# Designing a minibinder for a Nitrososphaerota metallopeptidase family protein

Target, a metallopeptidase family protein from Nitrososphaerota: MEHVKGDFRRRLEEAESFGEIFRVVKSAVQEVLNTRRAGLELILADLPSGIGAMHQPGSNAIVMNRRYLQMLLRSSKTRVEINSHVFFILLHEYLHSLGFLDEDETKILSLRVIKETLGEDHPAYRIAVKDVSELRSLLEKEQDLGSDEDVEIVKDFDTDNTQYIA

Starting minibinder: SERRIILRSLLYWIIRQFKMYFGSDDDEWDKFDDLLDEIEEYLEENFGGDDVPEEDREIYRFIMRFIARIRRLRRRRRRRR

Here is the predicted structure of the unmutated complex.
Amino acid sequence: MEHVKGDFRRRLEEAESFGEIFRVVKSAVQEVLNTRRAGLELILADLPSGIGAMHQPGSNAIVMNRRYLQMLLRSSKTRVEINSHVFFILLHEYLHSLGFLDEDETKILSLRVIKETLGEDHPAYRIAVKDVSELRSLLEKEQDLGSDEDVEIVKDFDTDNTQYIA
Amino acid sequence: SERRIILRSLLYWIIRQFKMYFGSDDDEWDKFDDLLDEIEEYLEENFGGDDVPEEDREIYRFIMRFIARIRRLRRRRRRRR
Repeated sequence: MEHVKGDFRRRLEEAESFGEIFRVVKSAVQEVLNTRRAGLELILADLPSGIGAMHQPGSNAIVMNRRYLQMLLRSSKTRVEINSHVFFILLHEYLHSLGFLDEDETKILSLRVIKETLGEDHPAYRIAVKDVSELRSLLEKEQDLGSDEDVEIVKDFDTDNTQYIA
Repeated sequence: SERRIILRSLLYWIIRQFKMYFGSDDDEWDKFDDLLDEIEEYLEENFGGDDVPEEDREIYRFIMRFIARIRRLRRRRRRRR
């Protein structure tokens, strides 16, 4: 039990890419809910302030708000805190991709996954409890965020969908 | 196309949020309604122009009509109280 949490905490803190964080998300969901999927891609786009990410059920894409990531990277947050925000956002959409469509149910499942793999004292748990209210507040403070750039497709996000890992 | 993925994902995001907020108190609904204003502005800025392919404009128009519809449904709920 405690060894399992220590492993998840270390993997999340050490993650240096969206793909590495997402592998922790998938492992955590597999551990707690005994389910998984593959074949997802991550698209970064500038979205309205109150949206962290989005996913159409049945599709292969998660769309993440690039403004939120830019705000996190400009903040004085620690690496663990930044990675915890990304972990929570990806976890929420990953659960939607698995067929959990109700927002209240998905929030409950997210909290359970985080509690059992990272612990209630981990930054990811506090972030998940506060949900969207913290995101919106942070984005409203950073009014110069945004970009003229087109959407960005994150490379190597879910590479384990290739069957070379089994 | 990435533009179509964004539009469809945004529609489902709105649908999920609406289900959560439709039965909420007026203060929580007003927070969601403010976000719908921001979403409408985003949609008009990025998908409202003449240079947008007609297939994407059809989805954009559907989303705009859907937003108007859910606001109407919420107003009817308030009147029935």

Nothing here is measured in a laboratory: all structures and effects on binding are computed predictions.

## Helix 1 and the neighboring helix

True or false: changing binder Arg16 to Tyr and Met20 to Tyr improves on the starting design, our first baseline?

Prediction: False, the variant underperforms. In helix 1, Arg16 hydrogen-bonds to target His96 and the His55 backbone and forms a salt bridge with Glu103. Tyr16 only packs against target Pro57, Leu101 and Glu103, while position 20 trades Glu103 for Asp104. The lost polar contacts may explain the decline, though either change could contribute.

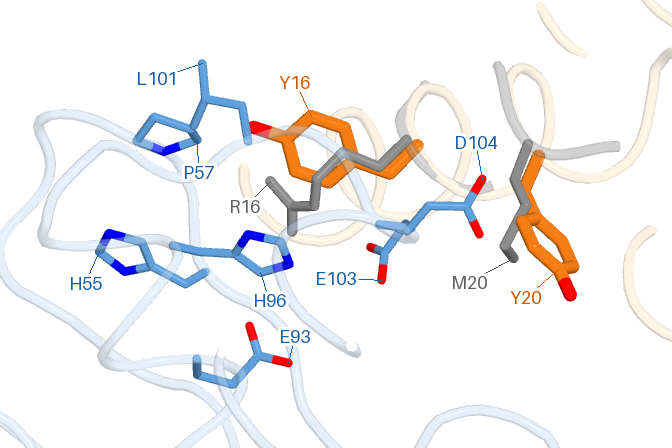
Arg16 to Tyr and Met20 to Tyr near target His55, His96, Glu103 and Asp104, with old side chains gray, new ones orange and target residues blue. Here and below, any dashes link polar atoms that lie close in one sampled model; the text follows the consensus of the predictions, so the two can differ.

Is the target bound less tightly after changing binder Glu2 to Asp and Tyr42 to Arg?

Prediction: Yes, far less tightly. Glu2 in helix 1 rests against target Val151 and Ile153, and Tyr42 in helix 2 against target Leu47 and Pro48. The variant cannot be placed reliably, so there are no new contacts to explain the loss.

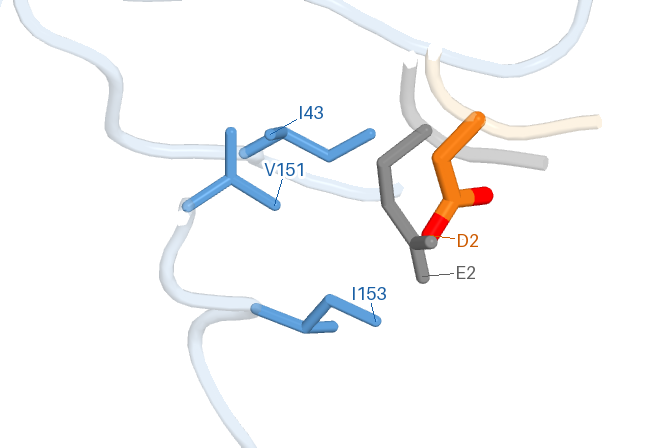
Glu2 to Asp near target Val151 and Ile153, with the variant laid onto the baseline's pose.

How does changing binder Arg16 to Thr affect the design?

Prediction: It probably underperforms the baseline. The binder adopts a different pose, with Thr16 only grazing target Ile43, Ala61 and Val63. A short, neutral side chain seems unable to replace arginine's polar links.

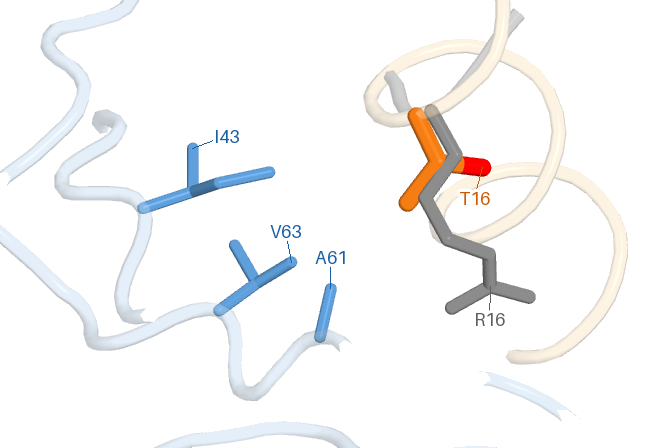
Arg16 to Thr near target Ile43, Ala61 and Val63, with the old binder laid onto the new pose.

Does the variant with binder Ile6 to Met bind less or more avidly than the baseline?

Prediction: Less avidly. This helix 1 position leaves target Met54 for Leu47, and a new salt bridge from binder Glu38 to target Arg136 does not compensate. Compact, branched isoleucine may fit here better than flexible methionine.

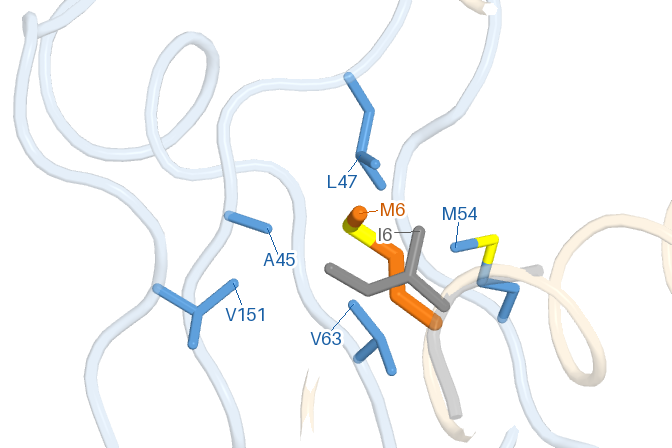
Ile6 to Met near target Leu47, Met54 and Val63.

True or false: changing binder Tyr12 to Trp improves on the baseline?

Prediction: True, and this variant becomes the baseline. Both rings lie against target Gln56 and Pro57 from the middle of helix 1. With the partners unchanged, the gain plausibly comes from the larger indole covering this loop more fully.

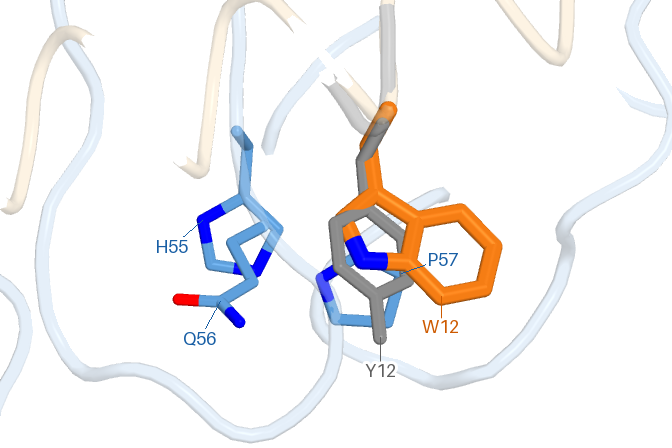
Tyr12 to Trp beside target His55, Gln56 and Pro57.

## Along the target loop from Leu47 to Pro57

Does binding weaken after changing binder Ile5 to Met and Leu10 to Tyr?

Prediction: Yes, greatly. In helix 1, position 5 moves from target Ile43 to Ala61. Leu10 touches target Met54, whereas Tyr10 also reaches Leu47, Pro48 and Ile51. Despite gains elsewhere, binder Ile6 loses target Met54 and binder Ser9 loses target His55. The ring may disturb its neighbors' fit, but the two changes cannot be separated.

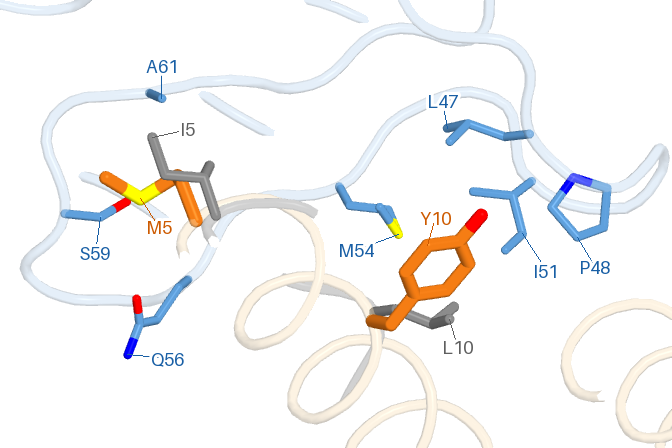
Leu10 to Tyr and Ile5 to Met near target Leu47, Ile51, Met54 and Ala61.

How does the design fare with binder Arg16 to Tyr as the only change?

Prediction: It probably falls far below the baseline. The pose shifts, and Tyr16 meets target Ile43 instead of His55, His96 and Glu103. Binder Ile6 and Leu35 also lose target Met54 and Gly50, respectively. Together with the threonine result, this suggests that arginine helps position the whole binder.

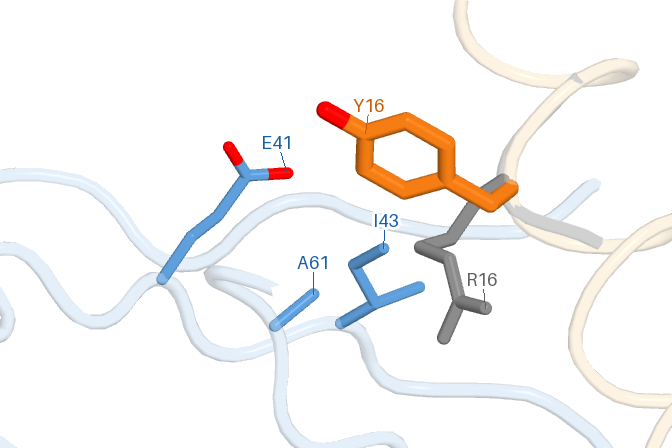
Arg16 to Tyr near target Glu41, Ile43 and Ala61, with the old binder laid onto the new pose.

Would you expect less or more avid binding after changing binder Ser9 to Thr and Glu38 to Ile?

Prediction: Much less avid. Thr9 keeps target Met54 and His55 and adds Gln56, but binder Ile6 and Arg8 lose target Met54 and Gln56, respectively. In helix 2, Ile38 cannot make glutamate's hydrogen bond to target Ser49. Crowding at position 9, the lost bond, or both may outweigh new hydrogen bonds elsewhere.

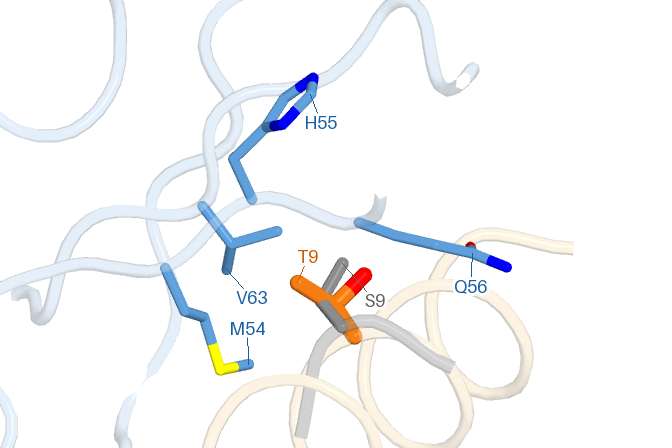
Ser9 to Thr near target Met54, His55 and Gln56.

True or false: the variant with binder Leu10 to Ile outperforms the baseline?

Prediction: False, it underperforms. Ile10 still touches target Met54, but binder Ile6 and Ser9 lose their respective contacts with target Met54 and His55. Branching closer to the backbone may unsettle this snug patch even without added bulk.

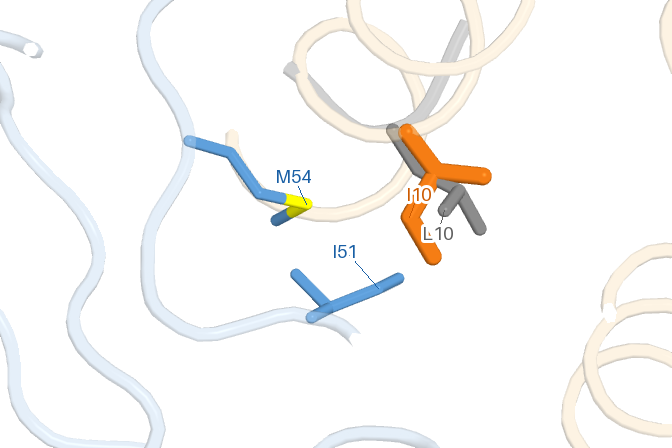
Leu10 to Ile beside target Ile51 and Met54.

Is the target held less tightly after changing binder Arg8 to Lys and Glu38 to Arg?

Prediction: Yes, less tightly. Lys8 preserves the helix 1 contact with target Gln56. Arg38 removes a negative charge near target Glu140, but gives up the hydrogen bond to Ser49 and only skims the surface. That bond may matter more than the relieved repulsion, although neither change is tested alone.

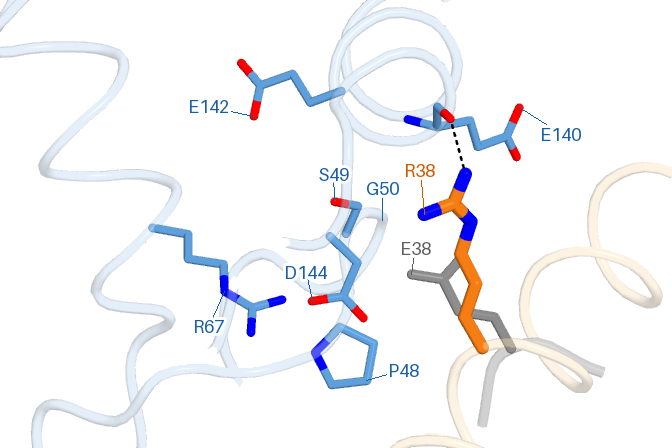
Glu38 to Arg near target Pro48, Ser49, Arg67 and Glu140.

## Around target Asp46 and Arg136

What is the effect of changing binder Leu35 to Asp and Tyr42 to Trp, both in helix 2?

Prediction: The variant probably outperforms the baseline and replaces it, with Trp12 retained. Position 35 exchanges packing against target Gly50 for a salt bridge with Arg136. Trp42 keeps target Leu47 and Pro48 and adds a hydrogen bond to the Asp46 backbone, a role suited to the indole NH. Binder Ile6 also gains target Val63. Either change, or both, may supply the benefit.

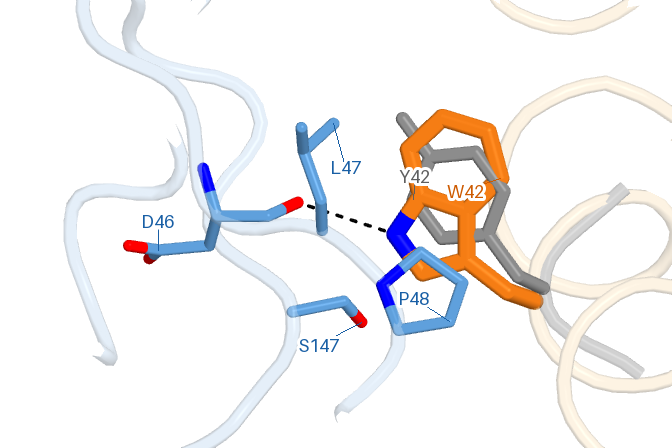
Tyr42 to Trp beside target Asp46, Leu47 and Pro48.

Is binding less or more avid after changing binder Ile6 to Tyr and Asn46 to Ser?

Prediction: Less avid. Tyr6 keeps target Met54, swaps Val63 for Ala45 and Leu47, and hydrogen-bonds to the Asp46 backbone. Binder Trp42 loses its own bond to that backbone, and binder Glu2 loses target Ile153. Binder position 46 has no lasting contact either way, making the bulky ring the likelier, though unproven, cause.

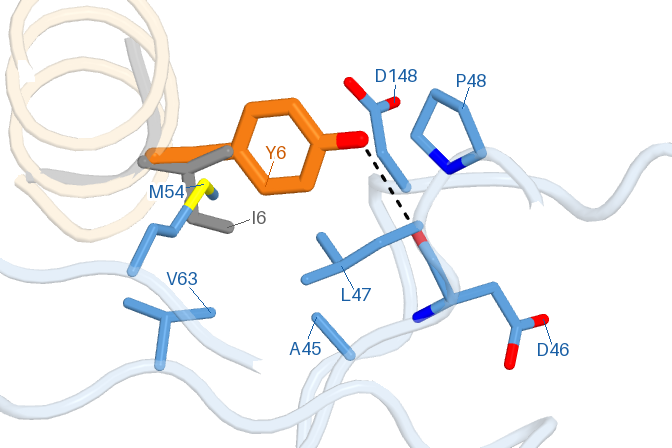
Ile6 to Tyr near target Ala45, Asp46, Leu47 and Met54.

True or false: changing binder Lys31 to Glu improves on the baseline?

Prediction: False, the two roughly tie, and Lys31 stays. In the baseline this helix 2 lysine has no stable partner, and Glu31 only brushes target Arg136, apparently too loosely for the opposite charges to help.

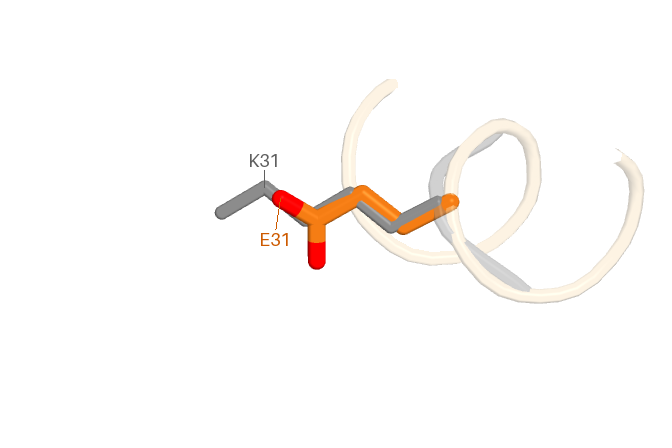
Lys31 to Glu, with no target residue close enough to draw.

## Around target Glu103 and Asp104

Does binding loosen after changing binder Met20 to Tyr and Phe66 to Leu?

Prediction: No, it is about equally tight, and neither change is kept. Tyr20 retains target Glu103 and adds Asp104, while binder Asp35 comes near the like charge of target Glu140. Position 66, in helix 3, makes no consistent target contact with either side chain.

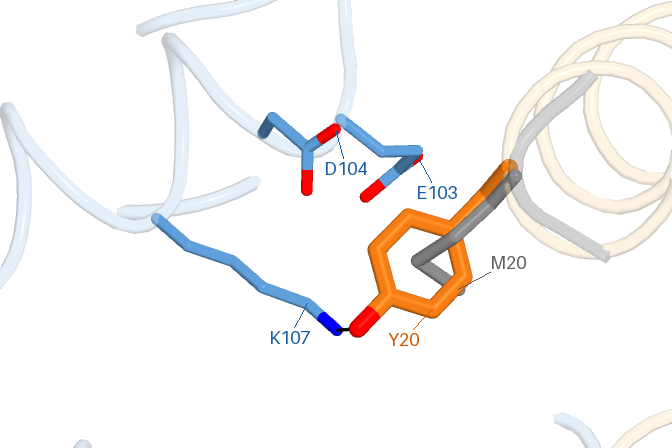
Met20 to Tyr near target Glu103, Asp104 and Lys107.

How does the variant with binder Gln17 to Leu and Met20 to Leu compare?

Prediction: It probably matches the baseline, which stands. Both helix 1 leucines rest on target Glu103, which Met20 already contacts and Gln17 hardly reaches. Extra nonpolar surface seems to offer little against this charged residue.

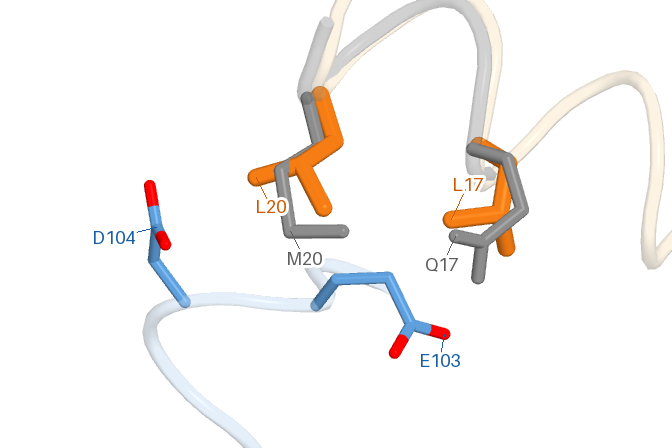
Met20 to Leu and Gln17 to Leu beside target Glu103 and Asp104.

Does changing only binder Met20 to Tyr make binding less or more avid?

Prediction: About equally avid, so Met20 stays. Tyrosine again adds target Asp104 to the Glu103 contact without evident benefit. Although the baseline differs, this suggests that the first variant suffers mainly from losing Arg16.

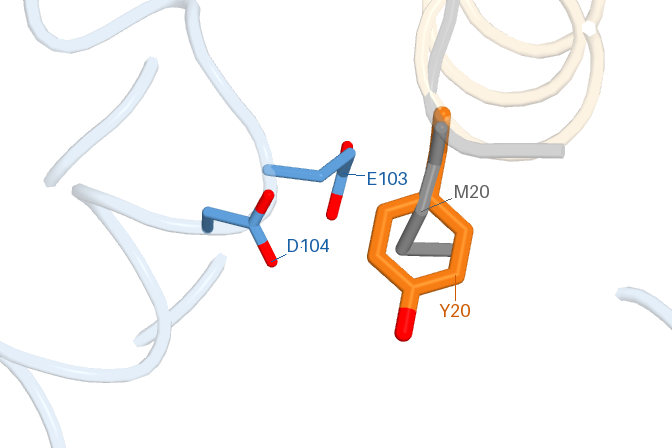
Met20 to Tyr beside target Glu103 and Asp104.

## A binder loop and the middle of helix 1

True or false: the variant with binder Asp50 to Pro outperforms the baseline?

Prediction: False, they are about level, and Asp50 stays. Neither side chain at this loop position engages the target steadily, which may be why proline's rigidity makes little difference.

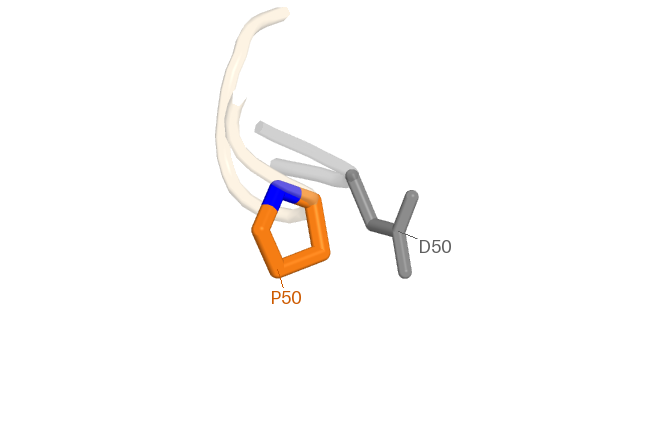
Asp50 to Pro, with no target residue near enough to show.

Is the target bound less tightly after changing binder Leu10 to Phe and Trp12 to Leu?

Prediction: Yes, far less tightly. Phe10 reaches target Pro48 and Ile51 as well as Met54, while Leu12 keeps target Gln56 but loses Pro57. As in the other position 10 variants, binder Ile6 and Ser9 lose target Met54 and His55, respectively. A poor fit at position 10 and less coverage at position 12 could both contribute.

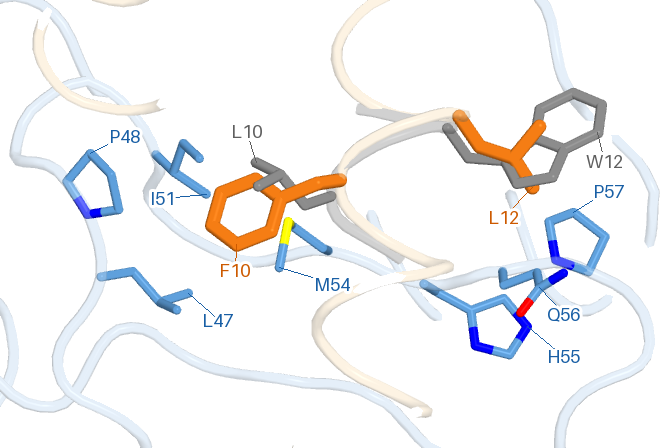
Leu10 to Phe and Trp12 to Leu near target Pro48, Ile51, Met54, Gln56 and Pro57.

## The whole interface

The best design carries Tyr12 to Trp, Leu35 to Asp and Tyr42 to Trp. It is predicted to bind better than the starting design, with a confidently modelled interface.

Final sequence: SERRIILRSLLWWIIRQFKMYFGSDDDEWDKFDDDLDEIEEWLEENFGGDDVPEEDREIYRFIMRFIARIRRLRRRRRRRR

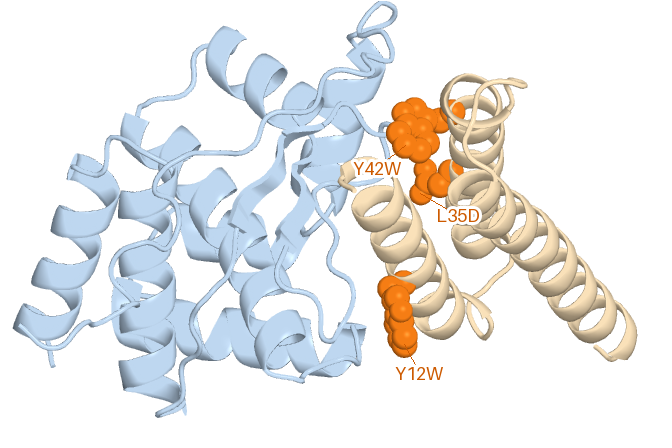
The final complex, with the target pale blue, the binder pale orange and side chains that differ from the start as orange spheres.

On binder helix 1, the predictions favor a close fit around target Met54, supplied by Ile6, small Ser9, Leu10 and the unvaried Trp13. They favor a broad aromatic ring at position 12 against target Gln56 and Pro57, and a long, positive arginine at 16 reaching target His55, His96 and Glu103.

On binder helix 2, they favor Asp35 and Trp42 as a pair, the acid facing target Arg136 and the indole meeting target Asp46, Leu47 and Pro48. Binder Glu38, hydrogen-bonded to target Ser49, appears worth keeping, though it is only changed alongside other residues.

The predictions argue against replacing binder Arg16 or altering the size or branching at positions 6 and 10, where a new contact can come at a neighbor's expense. The changes tried at binder positions 17, 20, 31, 50 and 66 appear tolerated but bring no predicted gain.